# Antibody Fv variants against the DinI-like protein Z3305/ECs2939

The target is the DinI-like protein Z3305/ECs2939 from prophage CP-933V of Escherichia coli O157:H7.

Target sequence (residues cited without a prefix): MRVEICIAKEKITKMPNGAVDALKEELTRRISKRYDDVEVIVKATSNDGLSVTRTADKDSAKTFVQETLKDTWESADEWFVR

Starting Fv (heavy chain H: and light chain L:, each numbered sequentially): VH: EVQLLESGGGLVQPGGSLRLSCAASGFNVRRLTMSWVRQAPGKGLEWVSSIIPLLESGYYADSVKGRFTISRDNSKNTLYLQMNSLRAEDTAVYYCARLRLRGSRYDLTSYVWGQGTTVTVSS VL: QAVLTQPASLSASPGASASLTCTLRSGINVGSYHIYWYQQKPGSPPQYLLRYKSDSDKQQGSGVPSRFSGSKDASANAGILLISGLQSEDEADYYCMISDDMIAVFGGGTKLTVL

Backbone model:
């Protein structure tokens, strides 16, 4: 399963040092509870975006990953150690 | 003990500016989602803005977007709301609050609100 | 259409139960949201009561009595705050809140009167 997360360049410049790598690690951990062989890629782009590929269960997987991303993003106080 | 204390409210003319402060004690504002919520006289609660640990910039209600800026100073453990181009409809008590926008099994503490600071925009 | 709709007022007797509703507009589904509940007494800031998404994903606020509970009515597209064994101190304004994409919205509030 491949998860590609696009973060707008404007946002990524406002993220603290180490935040992108920590986000990749935490998302991989949460998604791996339900899916095998998870690869999370984070890119800086002009607009936010999400792509889920290499899964037979694309619609359900995309919904799960979208909700997981929202939960992870909004709960950074639980996992982002500075 | 966790406490939030707002200041900086006052009377201002339409088009004016104010900066609200929220001094926190008992926790680090750097590590938490922090929010501003306002309440117009005799009205309900309206979420204004939030800032999260992952960003040095904030999220805003449509009614204040482009006019208000949330920020924090981690060295002073203080949250700010810069309010520009103030309008009569911005008149309210402004609360600083720790809001969690998604649930977590690890957050067993009460979500804290300050006592509020009053902003009056009147010509 | 408001995102969240609450009845403006509700009355109930001491010892009875009150069921406060928070109805989501059409186009969004209550099943997808954490429903947050806050209590506000006159002259005071709001206080967090509880959060409910499902029976396995909920949280009671610190010091909030167990007679306060959350649930959902999927057919009505609504979150519910149940207050059993009503006491005079439960007379207050009650607000629901949801969020999505870091945008939060409060309901208009319900004034609960305990007669």
């Amino acid at each position: 399963m491949r998860v590609e997360i696009c973060i707008a360049k404007e946002k990524i410049t406002k993220m603290p040092n180490g935040a992108v790598d920590a986000l990749k690690e935490e998302l991989t951990r949460r998604i791996s509870k339900r899916y095998d062989d998870v690869e999370v890629i984070v890119k800086a782009t002009s607009n936010d975006g999400l792509s889920v590929t290499r899964t037979a269960d694309k619609d359900s997987a995309k919904t799960f990953v979208q909700e997981t991303l929202k939960d992870t993003w909004e709960s950074a106080d639980e996992w982002f150690v500075r | 003990e966790v406490q939030l204390l707002e200041s900086g409210g006052g009377l201002v003319q339409p088009g004016g500016s104010l900066r609200l402060s929220c001094a926190a004690s008992g926790f680090n504002v750097r590590r938490l989602t922090m929010s501003w919520v306002r309440q117009a006289p005799g009205k309900g609660l309206e979420w204004v803005s939030s800032i999260i640990p992952l960003l040095e910039s904030g999220y805003y209600a449509d009614s204040v977007k482009g006019r208000f800026t949330i920020s924090r100073d981690n060295s002073k453990n203080t949250l700010y709301l810069q309010m520009n181009s103030l309008r009569a409809e911005d008149t309210a008590v402004y609360y600083c609050a720790r809001l969690r926008l998604r649930g977590s099994r690890y957050d067993l503490t009460s979500y804290v609100w300050g006592q509020g600071t009053t902003v009056t925009v009147s010509s | 259409q408001a995102v969240l709709t609450q009845p403006a007022s509700l009355s109930a007797s001491p010892g009875a139960s009150a069921s406060l509703t928070c109805t989501l507009r059409s186009g969004i589904n209550v099943g997808s949201y954490h429903i947050y509940w806050y209590q506000q007494k006159p002259g005071s800031p709001p206080q967090y009561l509880l959060r409910y998404k499902s029976d396995s994903d909920k949280q009671q606020g610190s010091g909030v009595p167990s007679r306060f509970s959350g649930s959902k009515d999927a057919s009505a597209n609504a979150g519910i705050l149940l207050i059993s064994g009503l006491q005079s101190e439960d007379e207050a304004d009650y607000y629901c809140m949801i969020s999505d994409d870091m945008i939060a919205v409060f309901g208009g509030g319900t004034k609960l009167t305990v007669l």

All structures and binding effects described here are computed, not measured.

Trial 1. With tyrosine in place of H:Arg30, the Fv is predicted to bind better. In CDR-H1, the arginine only grazes the target's Arg82, whereas tyrosine rests against it and forms a hydrogen bond. A neutral aromatic ring probably suits this cationic neighbour better than another positive charge does. This variant becomes the current lead.

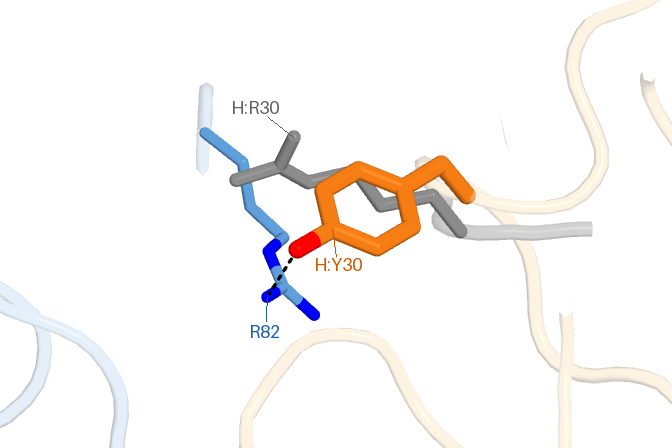
Tyrosine (orange) in place of H:Arg30 (gray), with the target's Arg82 in blue. These views use one predicted model apiece and draw its polar contacts as dashes; the discussion ignores those that don't recur across predictions.

Trial 2. Glutamine in place of H:Gly103 puts predicted binding far below that of the current lead. This CDR-H3 glycine has no stable target contact, and the variant cannot be placed reliably, so contacts do not explain the drop. The loop may need a backbone shape that glycine adopts most easily.

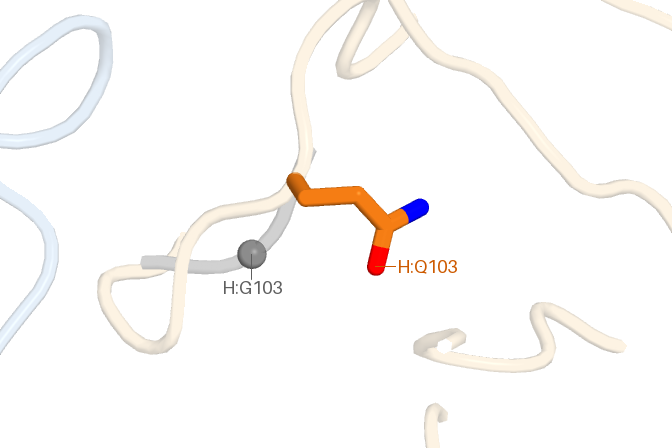
Glutamine in place of H:Gly103, with the previous binder superimposed on the new pose.

Trial 3. Threonine in place of H:Glu56 appears to lower the computed affinity. Both residues hold CDR-H2 to Lys14 through a backbone hydrogen bond, and threonine adds a second bond there. However, the salt bridge to Arg82 disappears, as do the packing of H:Tyr30 and the backbone bond of H:Pro53 with that residue. The negative charge likely helps anchor Arg82.

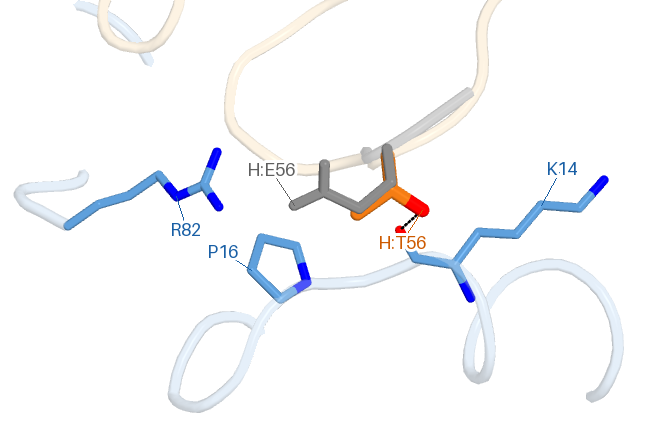
Threonine in place of H:Glu56, with target residues Lys14, Pro16 and Arg82.

Trial 4. The variant with tryptophan in place of H:Tyr59 is expected to bind much more weakly than the current lead. The CDR-H2 tyrosine hydrogen-bonds to Trp73. The variant yields no dependable pose, but loss of the hydroxyl and the bulkier ring are both possible causes.

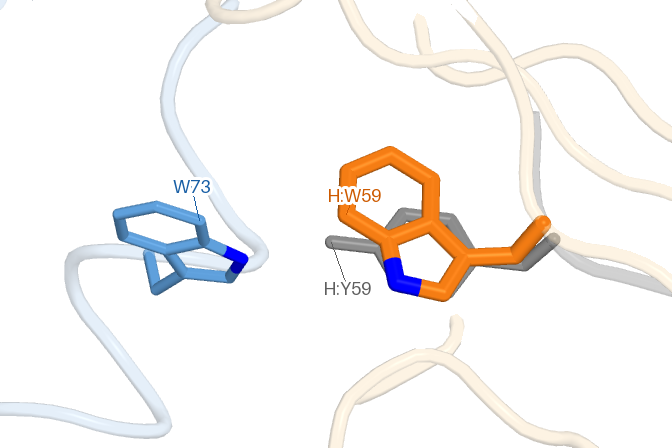
Tryptophan in place of H:Tyr59, with the target's Trp73.

Trial 5. With aspartate in place of H:Leu55, predicted binding is worse. The CDR-H2 leucine nestles against Lys14, Met15 and Trp73, while aspartate merely brushes Lys14 and Pro16. Nearby, H:Ile52 leaves Trp73 and H:Glu56 loses its backbone bond to Lys14. A short, charged side chain seems poorly matched to this largely nonpolar patch.

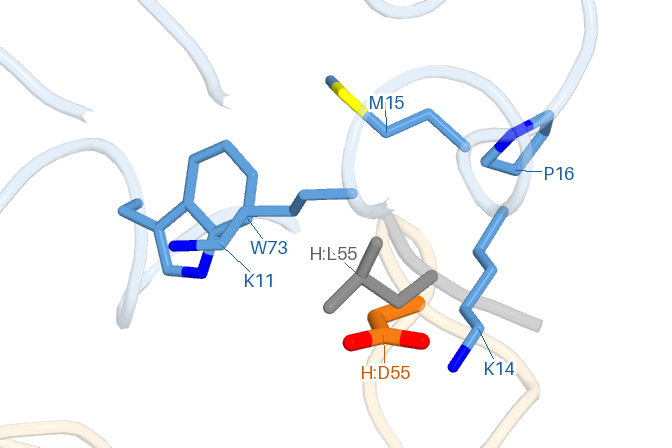
Aspartate in place of H:Leu55, with target residues Lys11, Lys14, Met15, Pro16 and Trp73.

Trial 6. Proline in place of H:Arg100 ranks above the current lead in predicted binding. The CDR-H3 arginine forms salt bridges with Asp77 and Glu78, whereas proline makes no lasting contact, and H:Ser104 also loses its bond to Glu78. Meanwhile, L:Asp101 gains a salt bridge to Lys70 and a backbone hydrogen bond to Glu74. The benefit may be indirect, through a stiffer loop. The edit is carried forward.

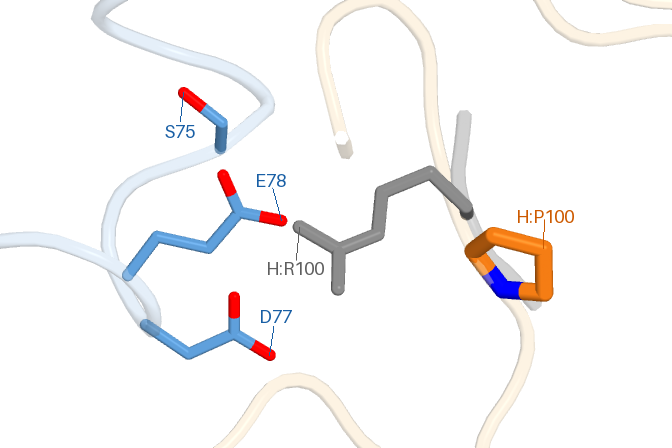
Proline in place of H:Arg100, with target residues Ser75, Asp77 and Glu78.

Trial 7. Glycine in place of H:Leu101 seems to leave the modelled affinity far lower. Leucine lies against Glu74, which glycine scarcely reaches. Although hydrogen bonds form elsewhere, H:Thr33 loses its backbone bond to Asp77 and L:Asp101 its salt bridge to Lys70. Hydrophobic bulk here probably both supplies packing and steadies CDR-H3.

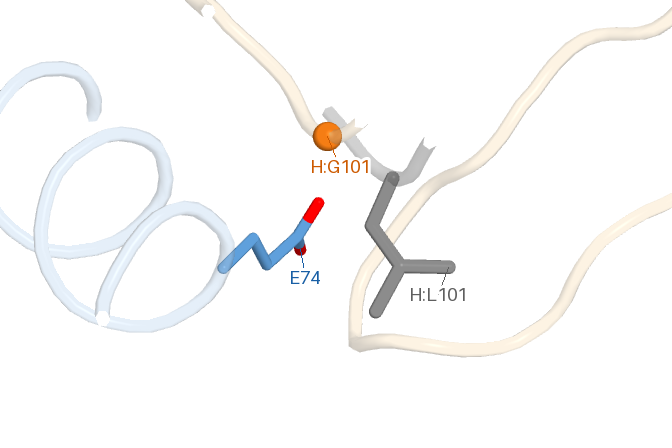
Glycine in place of H:Leu101, with the target's Glu74.

Trial 8. A variant with threonine in place of H:Ser104 and asparagine in place of L:Met102 is predicted to bind far more weakly. The serine only skims Ser75 and Glu78, while the CDR-L3 methionine packs against Trp73 and Glu74 and makes a backbone bond to the latter. No reliable pose emerges afterwards. Lost methionine packing is a plausible cause, but neither edit is tested alone.

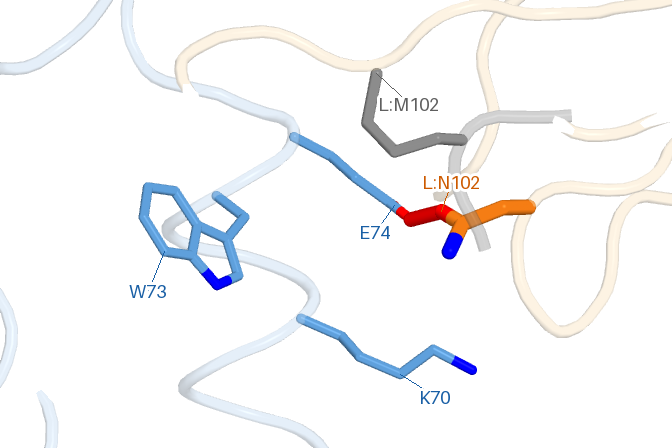
Asparagine in place of L:Met102, with target residues Lys70, Trp73 and Glu74.

Trial 9. With glutamine in place of H:Tyr59, the Fv is expected to bind far worse. Glutamine keeps no steady contact, so the hydrogen bond to Trp73 goes, and H:Pro53 also loses contacts with Asp77 and Arg82. Together with trial 4, this suggests that the site depends on tyrosine's particular reach and hydroxyl placement.

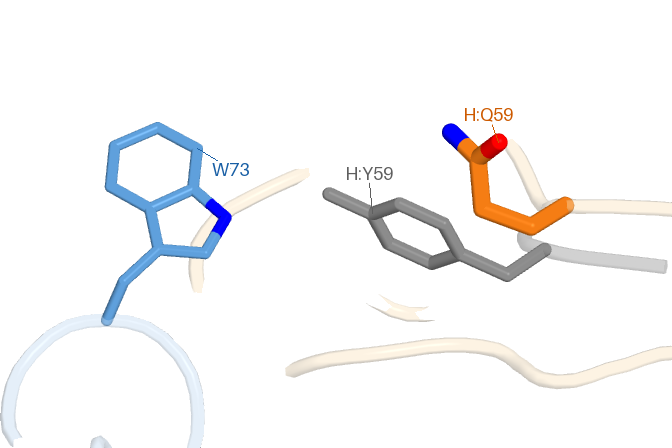
Glutamine in place of H:Tyr59, with the target's Trp73.

Trial 10. Lysine in place of H:Thr33 comes out about level with the current lead in computed binding. The CDR-H1 threonine hydrogen-bonds to Asp77 through both backbone and side chain, while lysine finds no regular partner. The Fv adopts a different pose, which may offset the loss. Threonine is retained.

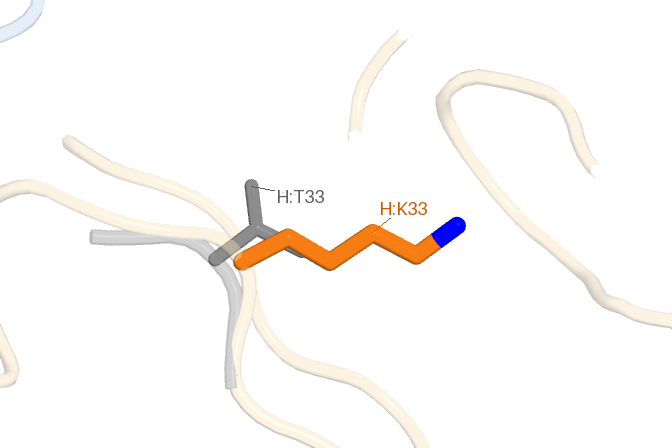
Lysine in place of H:Thr33, with the previous binder superimposed on the new pose.

Trial 11. Serine in place of H:Arg102, together with asparagine in place of H:Tyr106, appears to reduce the predicted affinity. Serine trades salt bridges with Glu67 and Asp71 for hydrogen bonds to Asp71 and Glu74, and asparagine gives up the tyrosine's packing against Glu78. The pose also shifts. Lost charge pairing, lost aromatic contact or both could be responsible.

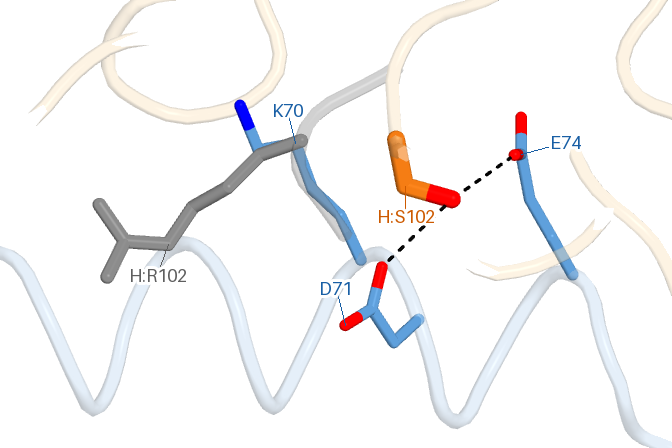
Serine in place of H:Arg102, with target residues Lys70, Asp71 and Glu74 and the previous binder superimposed on the new pose.

Trial 12. The variant with lysine in place of H:Tyr111 is modelled as binding much more weakly. The tyrosine lightly touches Asp77 and Glu78, and lysine engages neither despite its complementary charge. Packing by H:Leu32 on Asp77, H:Ile52 on Trp73 and H:Leu54 on Phe80 is also lost, suggesting that the ring helps position the binding loops.

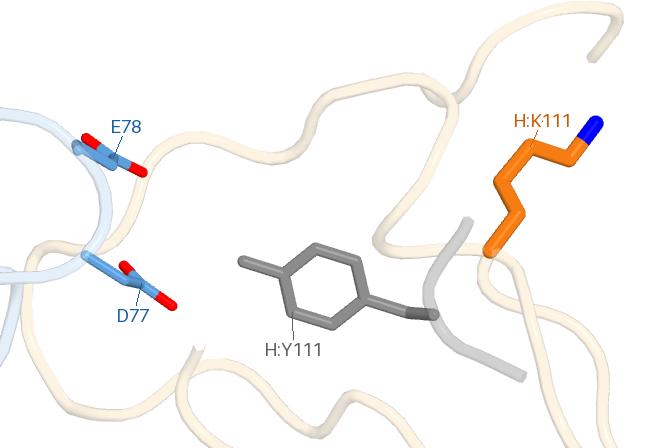
Lysine in place of H:Tyr111, with target residues Asp77 and Glu78.

Trial 13. With phenylalanine in place of H:Leu101 and valine in place of L:Ala104, predicted binding improves. Phenylalanine sits against Glu74 as leucine does, and neither light-chain residue holds a target contact, so the contacts leave the gain unexplained. Either larger side chain might firm up the loops. Both edits join the current lead.

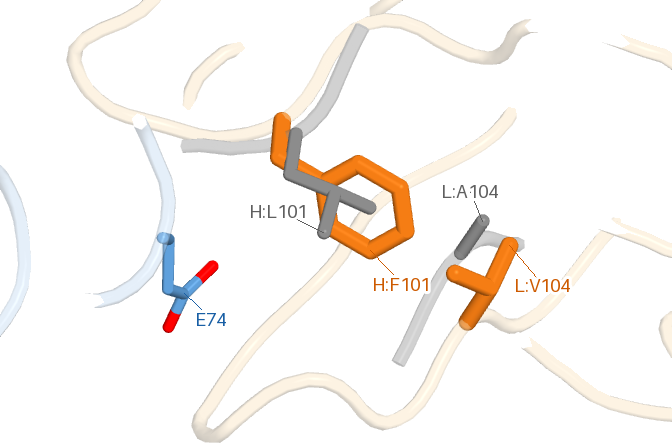
Phenylalanine in place of H:Leu101 and valine in place of L:Ala104, with the target's Glu74.

Trial 14. Tryptophan in place of L:Asp100 falls below the current lead in computed binding. The aspartate forms a salt bridge with Lys70, though it lies near the like-charged Glu74. Tryptophan only grazes Glu74, and L:Asp101 loses its own bridge to Lys70. Pairing with that lysine apparently outweighs the nearby repulsion.

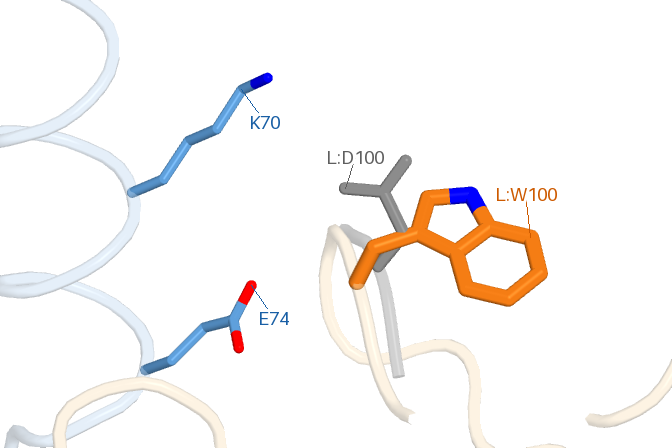
Tryptophan in place of L:Asp100, with target residues Lys70 and Glu74.

The best design overall is that of trial 13, carrying H:Tyr30, H:Pro100, H:Phe101 and L:Val104. Its predicted binding is far better than that of the starting Fv, and its interface is modelled with moderate confidence.

Final sequence: VH: EVQLLESGGGLVQPGGSLRLSCAASGFNVYRLTMSWVRQAPGKGLEWVSSIIPLLESGYYADSVKGRFTISRDNSKNTLYLQMNSLRAEDTAVYYCARLPFRGSRYDLTSYVWGQGTTVTVSS VL: QAVLTQPASLSASPGASASLTCTLRSGINVGSYHIYWYQQKPGSPPQYLLRYKSDSDKQQGSGVPSRFSGSKDASANAGILLISGLQSEDEADYYCMISDDMIVVFGGGTKLTVL

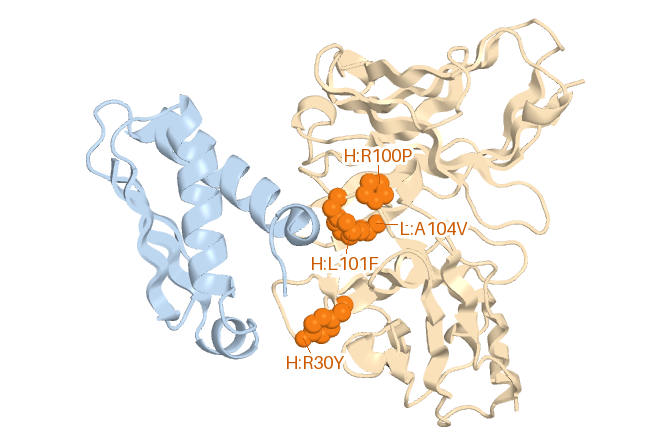
The final complex, with the target pale blue, the binder pale orange and side chains that differ from the start as orange spheres.

Against this target, the predictions favor a nonpolar CDR-H2 surface, from H:Ile52 to H:Leu55, over the region around Trp73, Ala76, Trp79 and Phe80, with H:Tyr59 hydrogen-bonding to Trp73. They also favor complementary charges, with H:Glu56 at Arg82 and both L:Asp100 and L:Asp101 at Lys70, along with the ring of H:Tyr30 against Arg82 and a large hydrophobic residue at H:101 against Glu74. Support for H:Arg102 at Glu67 and Asp71, H:Tyr106 at Glu78 and L:Met102 at Glu74 comes only from paired edits.

Residues with little direct contact matter too, with H:Pro100, H:Gly103 and H:Tyr111 preferred, probably for loop shape. The predictions argue against putting a charge at H:55, removing the acids that pair with Lys70 and Arg82, stripping the side chain from H:101, or replacing the tyrosines at H:59 and H:111.